The target is an actinomycete thioredoxin: MATMELTGENFKEAVSGSGTTVVDFWAAWCGPCRKFGPVFEKFADRHPGVLFGKVDIEAQPALAQAFQITSIPAVVAIRDKVVVYAKPGPLSEQALADLLARAESDAQA

The starting binder was a nanobody, numbered here sequentially rather than by an antibody scheme: DVQLQESGGGLVQAGGSLRLSCAASGSIRSFLLPGWWRQAPGKEREFVARIILNILTQLADSVKGRFTISIDSAENTLALQMNRLKPEDTAVYYCFAASSSAYWGQGTQVTVSS

Folding the sequences together gives this model.
Amino acid sequence: MATMELTGENFKEAVSGSGTTVVDFWAAWCGPCRKFGPVFEKFADRHPGVLFGKVDIEAQPALAQAFQITSIPAVVAIRDKVVVYAKPGPLSEQALADLLARAESDAQA
Amino acid sequence: DVQLQESGGGLVQAGGSLRLSCAASGSIRSFLLPGWWRQAPGKEREFVARIILNILTQLADSVKGRFTISIDSAENTLALQMNRLKPEDTAVYYCFAASSSAYWGQGTQVTVSS
């Protein structure tokens, strides 16, 4: 598993370095989240230089509030402490690749 | 009870710069989503910029590359640096902060002439 559980206790450290972090906001009751999760995890396995995190919004309501998550699954991408993508909806593997290319331009080469 | 006071608005020519400041009655770093919103005449109030978890920044697409948001801890202010201003940036700019409640400043007018 190349994904990391993100919580209020580890989130700031996880995003504090230089580099790219991609976050899946999800919940166990969310059917579309259960379909997206495996796609996200498979994509993470293929990109070990990127931090892929998952936030359970039921366990981490403060994180969900901080990113104003109102619909799940939601994806947030962060590059060098700047939020470069934040939208609800699952992403296809190709959309994740496009997002990562945009966020990482020179870093992933 | 939180009070927010904006300053730094005014009239500026297109291409110019302005720096807005928002002073807060409590520590600005204690708020969840300190940020800036704006409202042009006849339009809905729209998001401009915010700081998330005191470490991340997010900007509206329309201002990316031109605006910068920051916290000045020494002065306890939230700042918005606005460069390369366009007439479409003309609006009343509001400081916003959240905790258990949402708090808004009274607004400062920014007018960008061509």
């Amino acid at each position: 598993m190349a994904t990391m559980e993100l919580t209020g206790e580890n989130f700031k450290e996880a995003v504090s370095g230089s580099g790219t972090t991609v976050v899946d906001f999800w919940a166990a009751w969310c059917g579309p989240c259960r379909k997206f999760g495996p796609v996200f995890e498979k994509f993470a396995d293929r990109h070990p230089g990127v931090l892929f995190g998952k936030v359970d919004i039921e366990a981490q309501p403060a994180l969900a509030q901080a990113f104003q998550i109102t619909s799940i699954p939601a994806v947030v991408a962060i590059r060098d402490k700047v939020v470069v993508y934040a939208k609800p909806g699952p992403l296809s593997e190709q959309a994740l690749a496009d997002l990562l290319a945009r966020a990482e331009s020179d870093a992933q080469a | 009870d939180v009070q927010l006071q904006e300053s730094g608005g005014g009239l500026v020519q297109a291409g110019g710069s302005l720096r807005l400041s928002c002073a807060a009655s409590g520590s600005i770093r204690s708020f969840l989503l300190p940020g800036w919103w704006r409202q042009a005449p006849g339009k809905e109030r729209e998001f401009v910029a915010r700081i998330i978890l005191n470490i991340l920044t997010q900007l509206a697409d329309s201002v990316k590359g031109r605006f910068t948001i920051s916290i000045d801890s020494a002065e306890n202010t939230l700042a918005l640096q606005m460069n390369r201003l366009k007439p479409e940036d003309t609006a009343v700019y509001y400081c916003f902060a959240a905790s258990s409640s949402a708090y808004w400043g009274q607004g400062t007018q920014v007018t960008v002439s061509s």

The nanobody met the target mostly through CDR2. Binder I52, L53 and L56 covered a hydrophobic patch formed by target F11, V15, L63, A66, F67, I78 and V83, with the lysines K12 and K81 alongside. Binder T57 paired its backbone with that of target K81 and V83, while CDR1 lay against a helix end at target Q65, A66 and Q68. All structures and binding changes described here were computed, and none was measured in the lab.

Each mutant was made from, and compared with, the best binder up to that point, called the baseline.

## Mutant 1: L33S and N54D

In CDR1, L33 rested against target Q68, and in CDR2, N54 only grazed target K12. The substitutions enhanced predicted affinity, and the mutant became the baseline.

S33 hydrogen-bonded to the backbone of target A66, while D54 had no lasting contact. Binder L56 also reached target F11, and binder S99 gained a backbone hydrogen bond to target Q65, although L53 left target L63 and F67. A small hydroxyl probably suits the exposed backbone at a helix end, but neither mutation was tested alone.

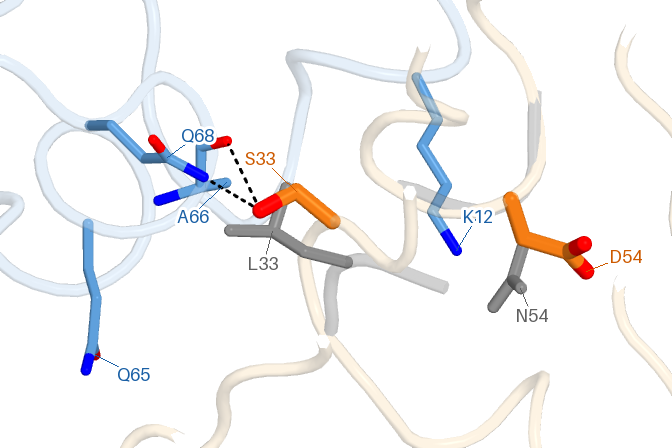
L33S and N54D are shown with old side chains in gray, new ones in orange, and target K12, Q65, A66 and Q68 in blue. Only one of the repeated predictions is pictured each time, with dashes for its possible hydrogen bonds; the discussion ignores those that don't recur across predictions.

## Mutant 2: L32V and S33V

L32 lay across target Q65 and A66, next to the hydrogen bond made by S33. Placed in the baseline, the two valines shifted predicted binding unfavorably.

Both touched only target A66, and binder L56 lost target F11. Valine is shorter than leucine and lacks serine's hydroxyl, so either mutation could have been responsible.

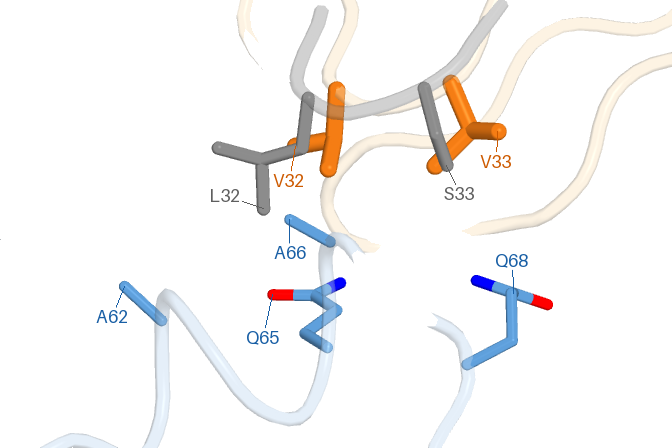
L32V and S33V appear with target A62, Q65, A66 and Q68.

## Mutant 3: S33T and I55E

S33 bonded to the backbone of target A66, and I55 in CDR2 leaned on target K12. The computed call for the pair was worse.

E55 kept that contact and formed a salt bridge with target K81. T33 touched target A66 without a hydrogen bond, perhaps because its extra methyl group misaligned the hydroxyl. Any benefit from the salt bridge was apparently outweighed.

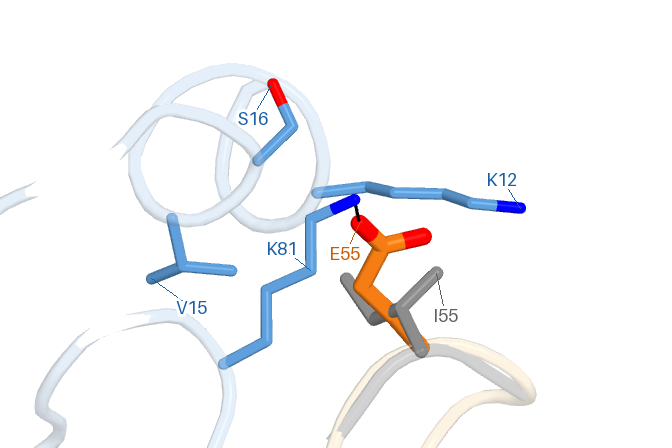
I55E is shown among target K12, V15, S16 and K81.

## Mutant 4: L32I and S99G

L32 contacted target Q65 and A66, and S99 in CDR3 bonded to that same glutamine through its backbone. Compared with the baseline, the mutations produced looser modelled binding.

G99 kept the backbone bond, but I32 lost target Q65 and binder S33 lost its hydrogen bond. Branching near the backbone may fit position 32 poorly, though glycine's flexibility could also have contributed.

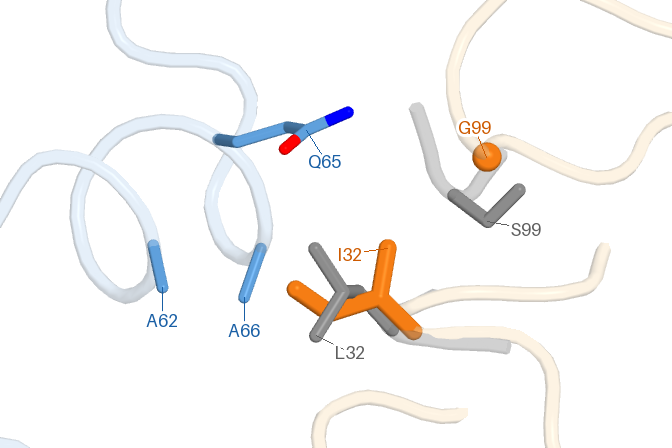
L32I and S99G appear with target A62, Q65 and A66.

## Mutant 5: L53F and L56Q

L53 touched target F11 and A66 and made a backbone hydrogen bond to K12. L56 nestled among target F11, V15, F67, I78, K81 and V83. Predicted binding was sharply down.

The nanobody shifted on the target. F53 took over much of the surface that L56 had covered, Q56 moved to target V82 and V83, and binder L32 and I52 came off target A66. A polar amide probably suited the hydrophobic patch badly, and the larger ring may have encouraged the rearrangement.

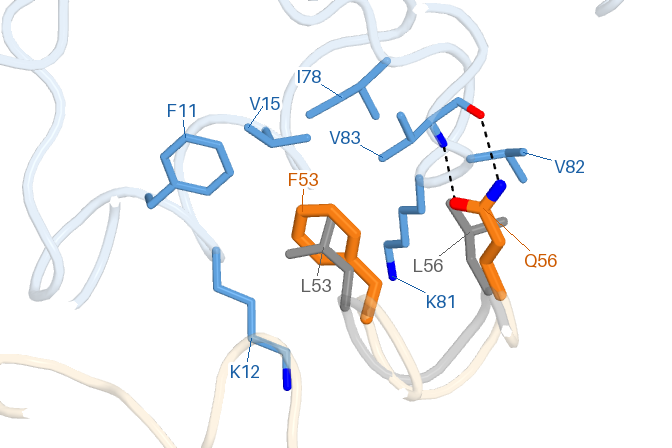
L53F and L56Q are shown near target F11, V15, I78 and V83, with the old binder laid onto the new pose.

## Mutant 6: S33F and L56M

S33 held the backbone of target A66, while L56 occupied the hydrophobic patch. After these mutations, expected affinity was much lower.

M56 kept the leucine's partners except target V83. F33 lay against target A66 and Q68, but its ring could not supply the hydrogen bond. That loss is a plausible cause, as is the more flexible chain at 56.

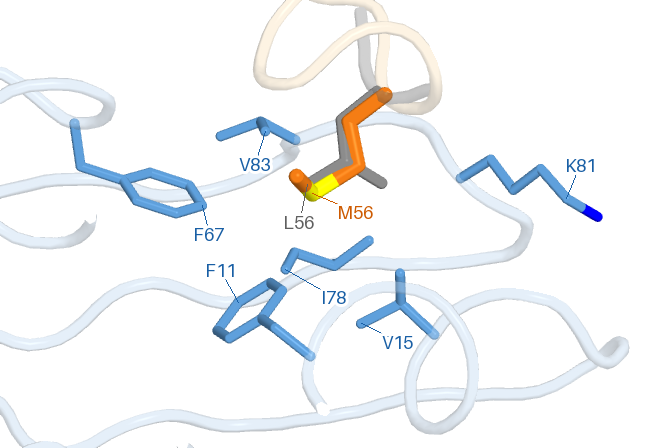
L56M appears among target F11, V15, F67, I78, K81 and V83.

## Mutant 7: I55F and S99D

I55 touched target K12, and the backbone of S99 bonded to target Q65. The substitutions were about neutral for predicted affinity and were not kept.

F55 spread over target F11, K12, V15 and K81, while binder L56 gave up target F11 and V15. D99 lost the backbone bond. Gains and losses may have cancelled.

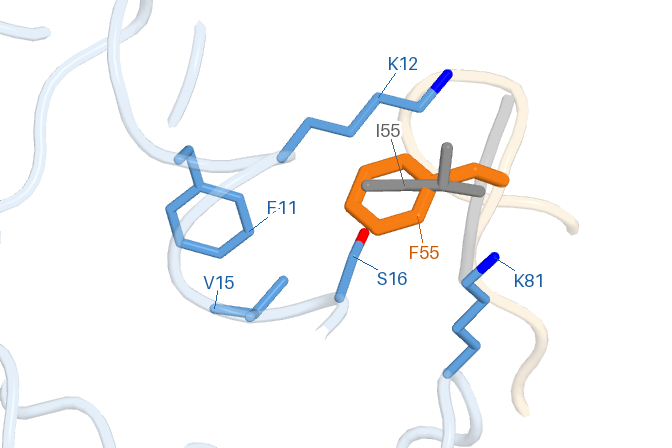
I55F is shown with target F11, K12, V15, S16 and K81.

## Mutant 8: S33I and R50Q

S33 bonded to the backbone of target A66, and R50 in CDR2 both lay against target F67 and bonded to its backbone. In the baseline, this pair shifted computed binding very unfavorably.

I33 touched target A66 and Q68, and Q50 only brushed the latter. Both hydrogen bonds were gone, suggesting that polar attachment to this stretch of backbone mattered.

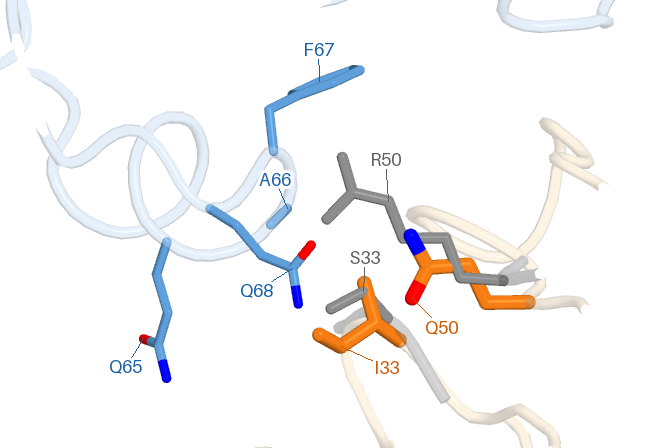
S33I and R50Q appear with target Q65, A66, F67 and Q68.

## Mutant 9: L53S

L53 sat against target F11 and A66, its backbone bonded to K12. The prediction for serine was far worse.

S53 retained only target F11. This mutation came alone, so the loss traces to position 53, where serine was probably too small and polar to cover the hydrophobic surface.

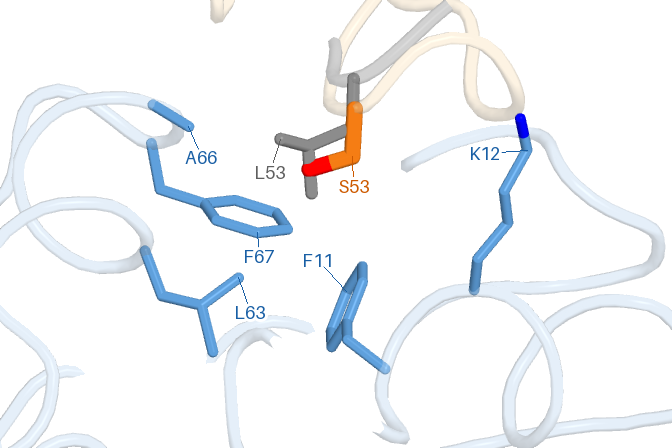
L53S is shown among target F11, K12, L63, A66 and F67.

## Mutant 10: T57L

T57 paired backbone to backbone with target K81 and V83. Leucine produced roughly equivalent predicted binding, and the baseline stood.

The pairing survived, as one might expect of bonds that use no side chain. New contacts from binder S33 to target A66 and binder F96 to target Q68 brought no evident benefit.

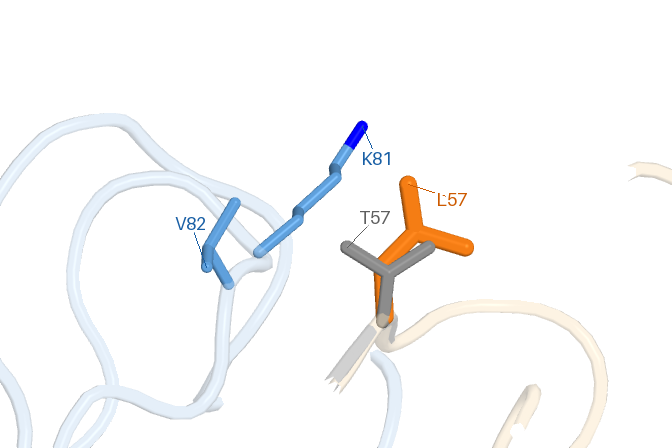
T57L appears beside target K81 and V82.

## Mutant 11: R50K and T57S

R50 engaged target F67, and T57 paired with target K81 and V83. Here, modelled binding was down.

S57 preserved the pairing, but K50 left target F67 to hydrogen-bond with Q68. Lysine kept the positive charge, so arginine's reach and flat guanidinium group may be what counted, although a cost from serine cannot be excluded.

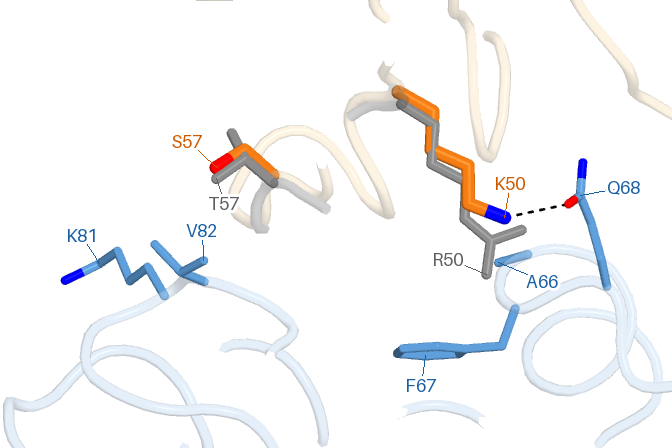
R50K and T57S are shown with target A66, F67, Q68, K81 and V82.

## Mutant 12: L53Y and I55V

L53 covered target F11 and A66, and I55 rested on target K12. After the mutations, predicted affinity was about the same, and neither was carried forward.

Y53 touched target F11, K12, L63 and A66, while V55 touched target F11, K12 and V15. Set beside L53S, this suggests that position 53 needs bulk but can accept a ring.

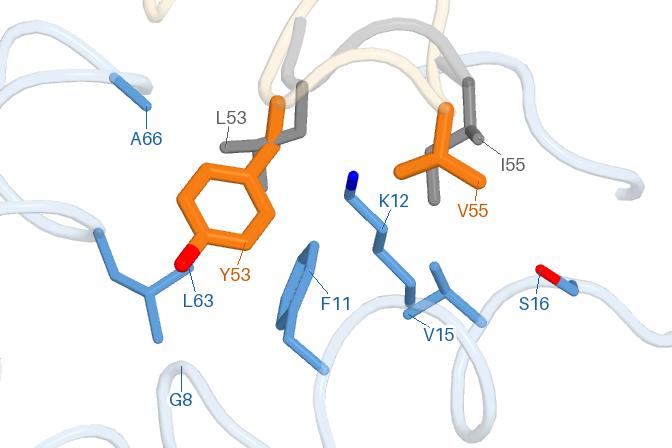
L53Y and I55V appear near target F11, K12, V15, L63 and A66.

## Mutant 13: A102N

A102 in CDR3 had no persistent contact with the target. The substitution enhanced computed affinity and joined the baseline.

N102 hydrogen-bonded to target Q65. Binder S33 and F96 also settled against target A66 and Q68, respectively, though L56 lost target F11. The amide probably helped by reaching a polar partner that alanine could not engage.

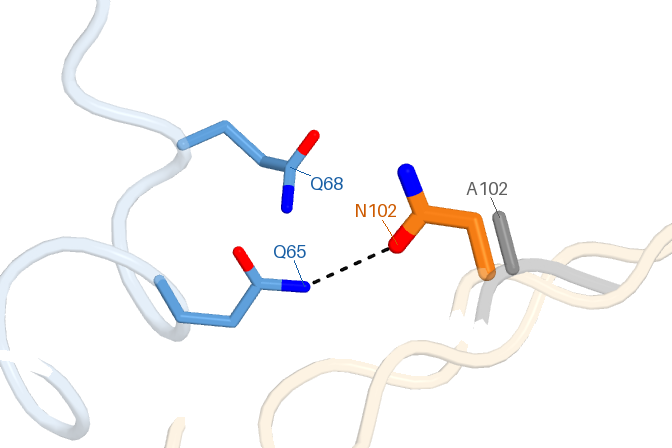
A102N is shown with target Q65 and Q68.

## Mutant 14: L56T

L56 now contacted target V15, F67, I78, K81 and V83. Placed in the baseline, threonine shifted predicted binding strongly for the worse.

T56 reached only target I78, and binder S33 lost its hydrogen bond. A new salt bridge from binder D54 to target K12 did not compensate. The shorter, partly polar side chain probably left the patch poorly filled.

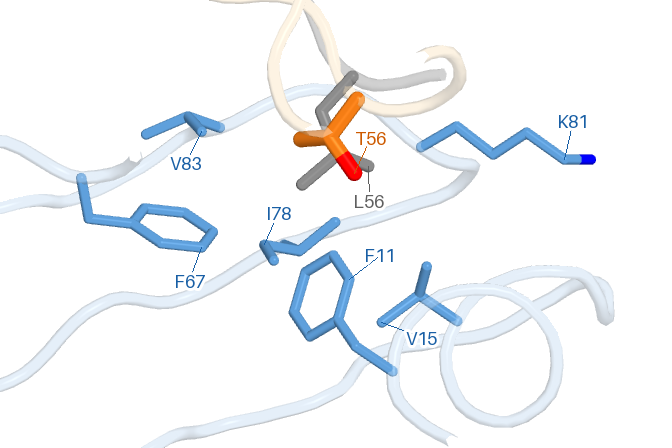
L56T appears among target F11, V15, F67, I78, K81 and V83.

## Mutant 15: A98D

A98 in CDR3 skimmed target Q65 and Q68. The computed call was no real difference, so alanine stayed.

D98 made similarly faint contact, which may explain why its charge was tolerated. Elsewhere, binder R50 gained a hydrogen bond to target Q68 as binder F96 withdrew from it.

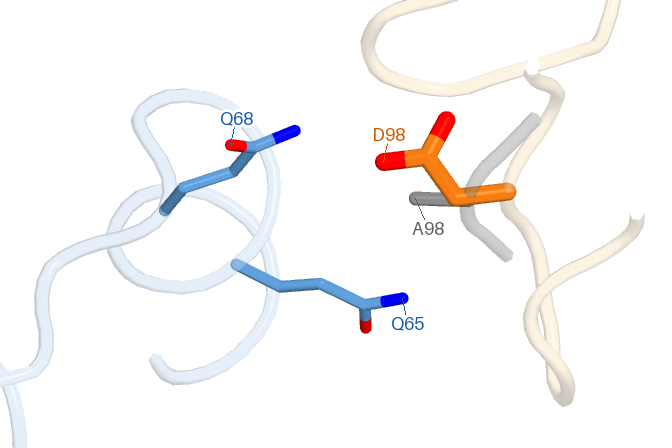
A98D is shown beside target Q65 and Q68.

## Mutant 16: P34V and L56I

P34 in CDR1 had no stable target contact, while L56 lay among target V15, F67, I78, K81 and V83. The pair produced tighter predicted binding and became the baseline.

V34 also stayed off the target, and I56 contacted target F11, V15 and I78. The contacts alone do not explain the gain. Isoleucine may fit the patch better, or replacing proline may have eased the backbone beside S33.

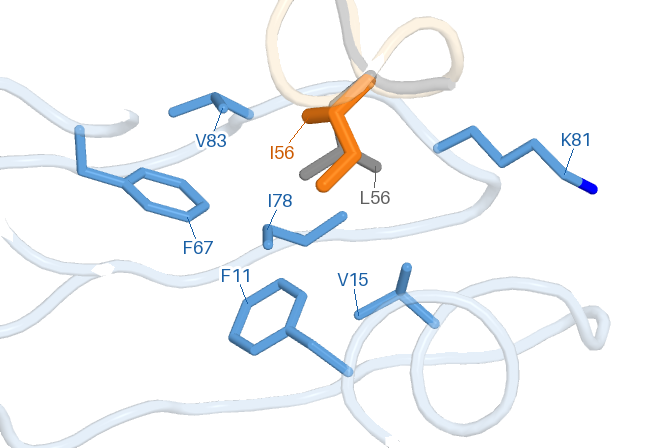
L56I appears among target F11, V15, F67, I78, K81 and V83.

## Mutant 17: L32S and T57I

L32 spanned target A62, Q65 and A66, and T57 paired with target K81 and V83. Expected binding went down.

I57 kept the pairing, but S32 touched only target A66, and binder S33 lost its hydrogen bond. As in the mutants carrying L32V and L32I, losing leucine's reach along the helix is a likely contributor.

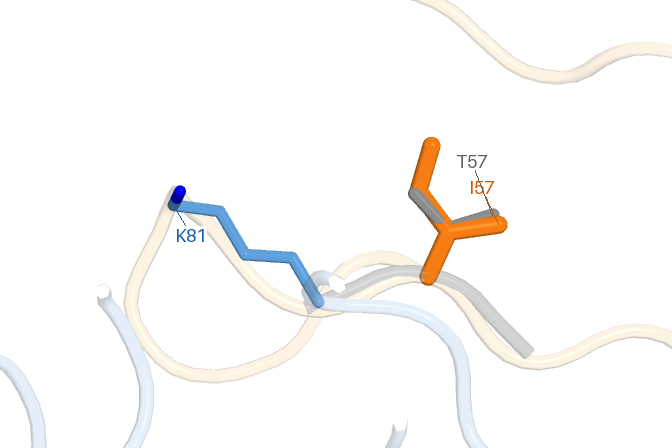
T57I is shown beside target K81.

## Mutant 18: S99Q

S99 bonded through its backbone to target Q65. After S99Q, modelled affinity was essentially unchanged, and serine was retained.

Q99 made the same bond, suggesting that the side chain contributed little here.

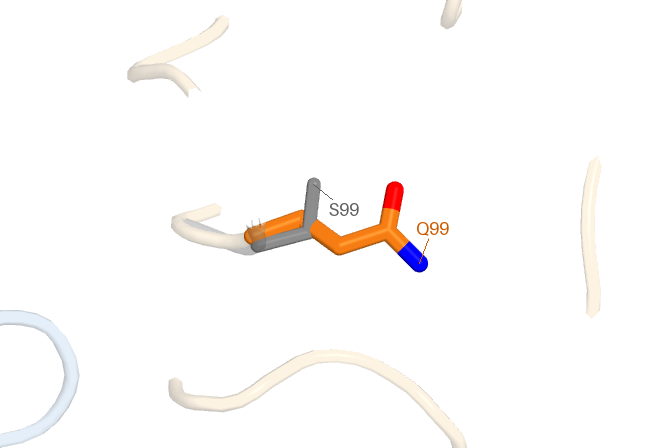
S99Q is shown with no target residue close enough to draw.

## Mutant 19: I55Y

I55 leaned on target K12. The substitution was about neutral for predicted affinity and was not adopted.

Y55 added contact with target V15 and a hydrogen bond to the backbone of target K12, and binder D61 formed a salt bridge with target R102. However, binder I56 lost target I78. As with I55F, the ring may have gained ground at its neighbor's expense.

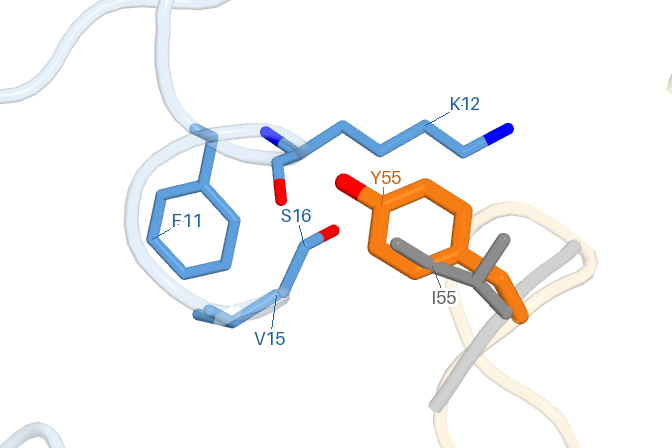
I55Y appears with target F11, K12, V15 and S16.

## The resulting design

Mutant 16 was the best overall, carrying L33S, P34V, N54D, L56I and A102N, and it was predicted to bind far better than the starting nanobody.

Its sequence was: DVQLQESGGGLVQAGGSLRLSCAASGSIRSFLSVGWWRQAPGKEREFVARIILDIITQLADSVKGRFTISIDSAENTLALQMNRLKPEDTAVYYCFAASSSNYWGQGTQVTVSS

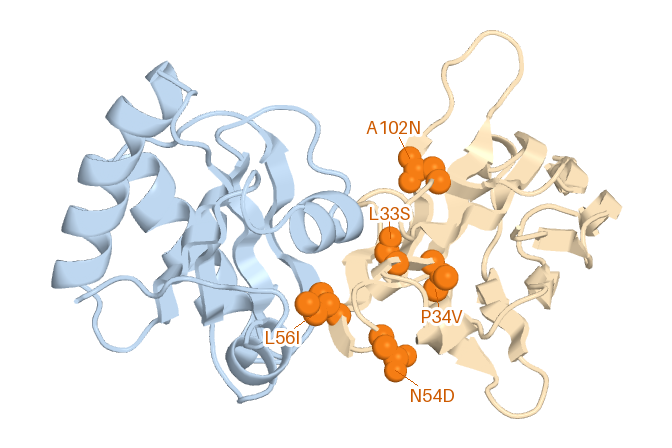
The final complex is shown with the target in pale blue, the binder in pale orange, and side chains that differ from the start as orange spheres.

## What this target wants

The predictions favor a hydrophobic center in CDR2. Binder position 56 did best with isoleucine or leucine against the patch around target V15 and I78, and position 53 with a bulky side chain, such as leucine or tyrosine, over target F11 and A66. Small polar residues at either position are the clearest thing to avoid, since L53S and L56T each caused a large predicted loss alone.

At the helix end, the predictions favor well-placed hydrogen bonds: binder S33 and R50 to the backbone of target A66 and F67, and binder N102 to target Q65 and Q68, with binder L32 lying along the helix. Every mutant that replaced L32, S33 or R50 fared worse, although each carried a second mutation.

Binder positions 57 and 99 bonded through their backbones and tolerated other side chains, as did the more peripheral positions 55 and 98. Extra contacts there brought no predicted gain, so their side chains are best chosen to leave the hydrophobic center and the hydrogen bonds at the helix end undisturbed.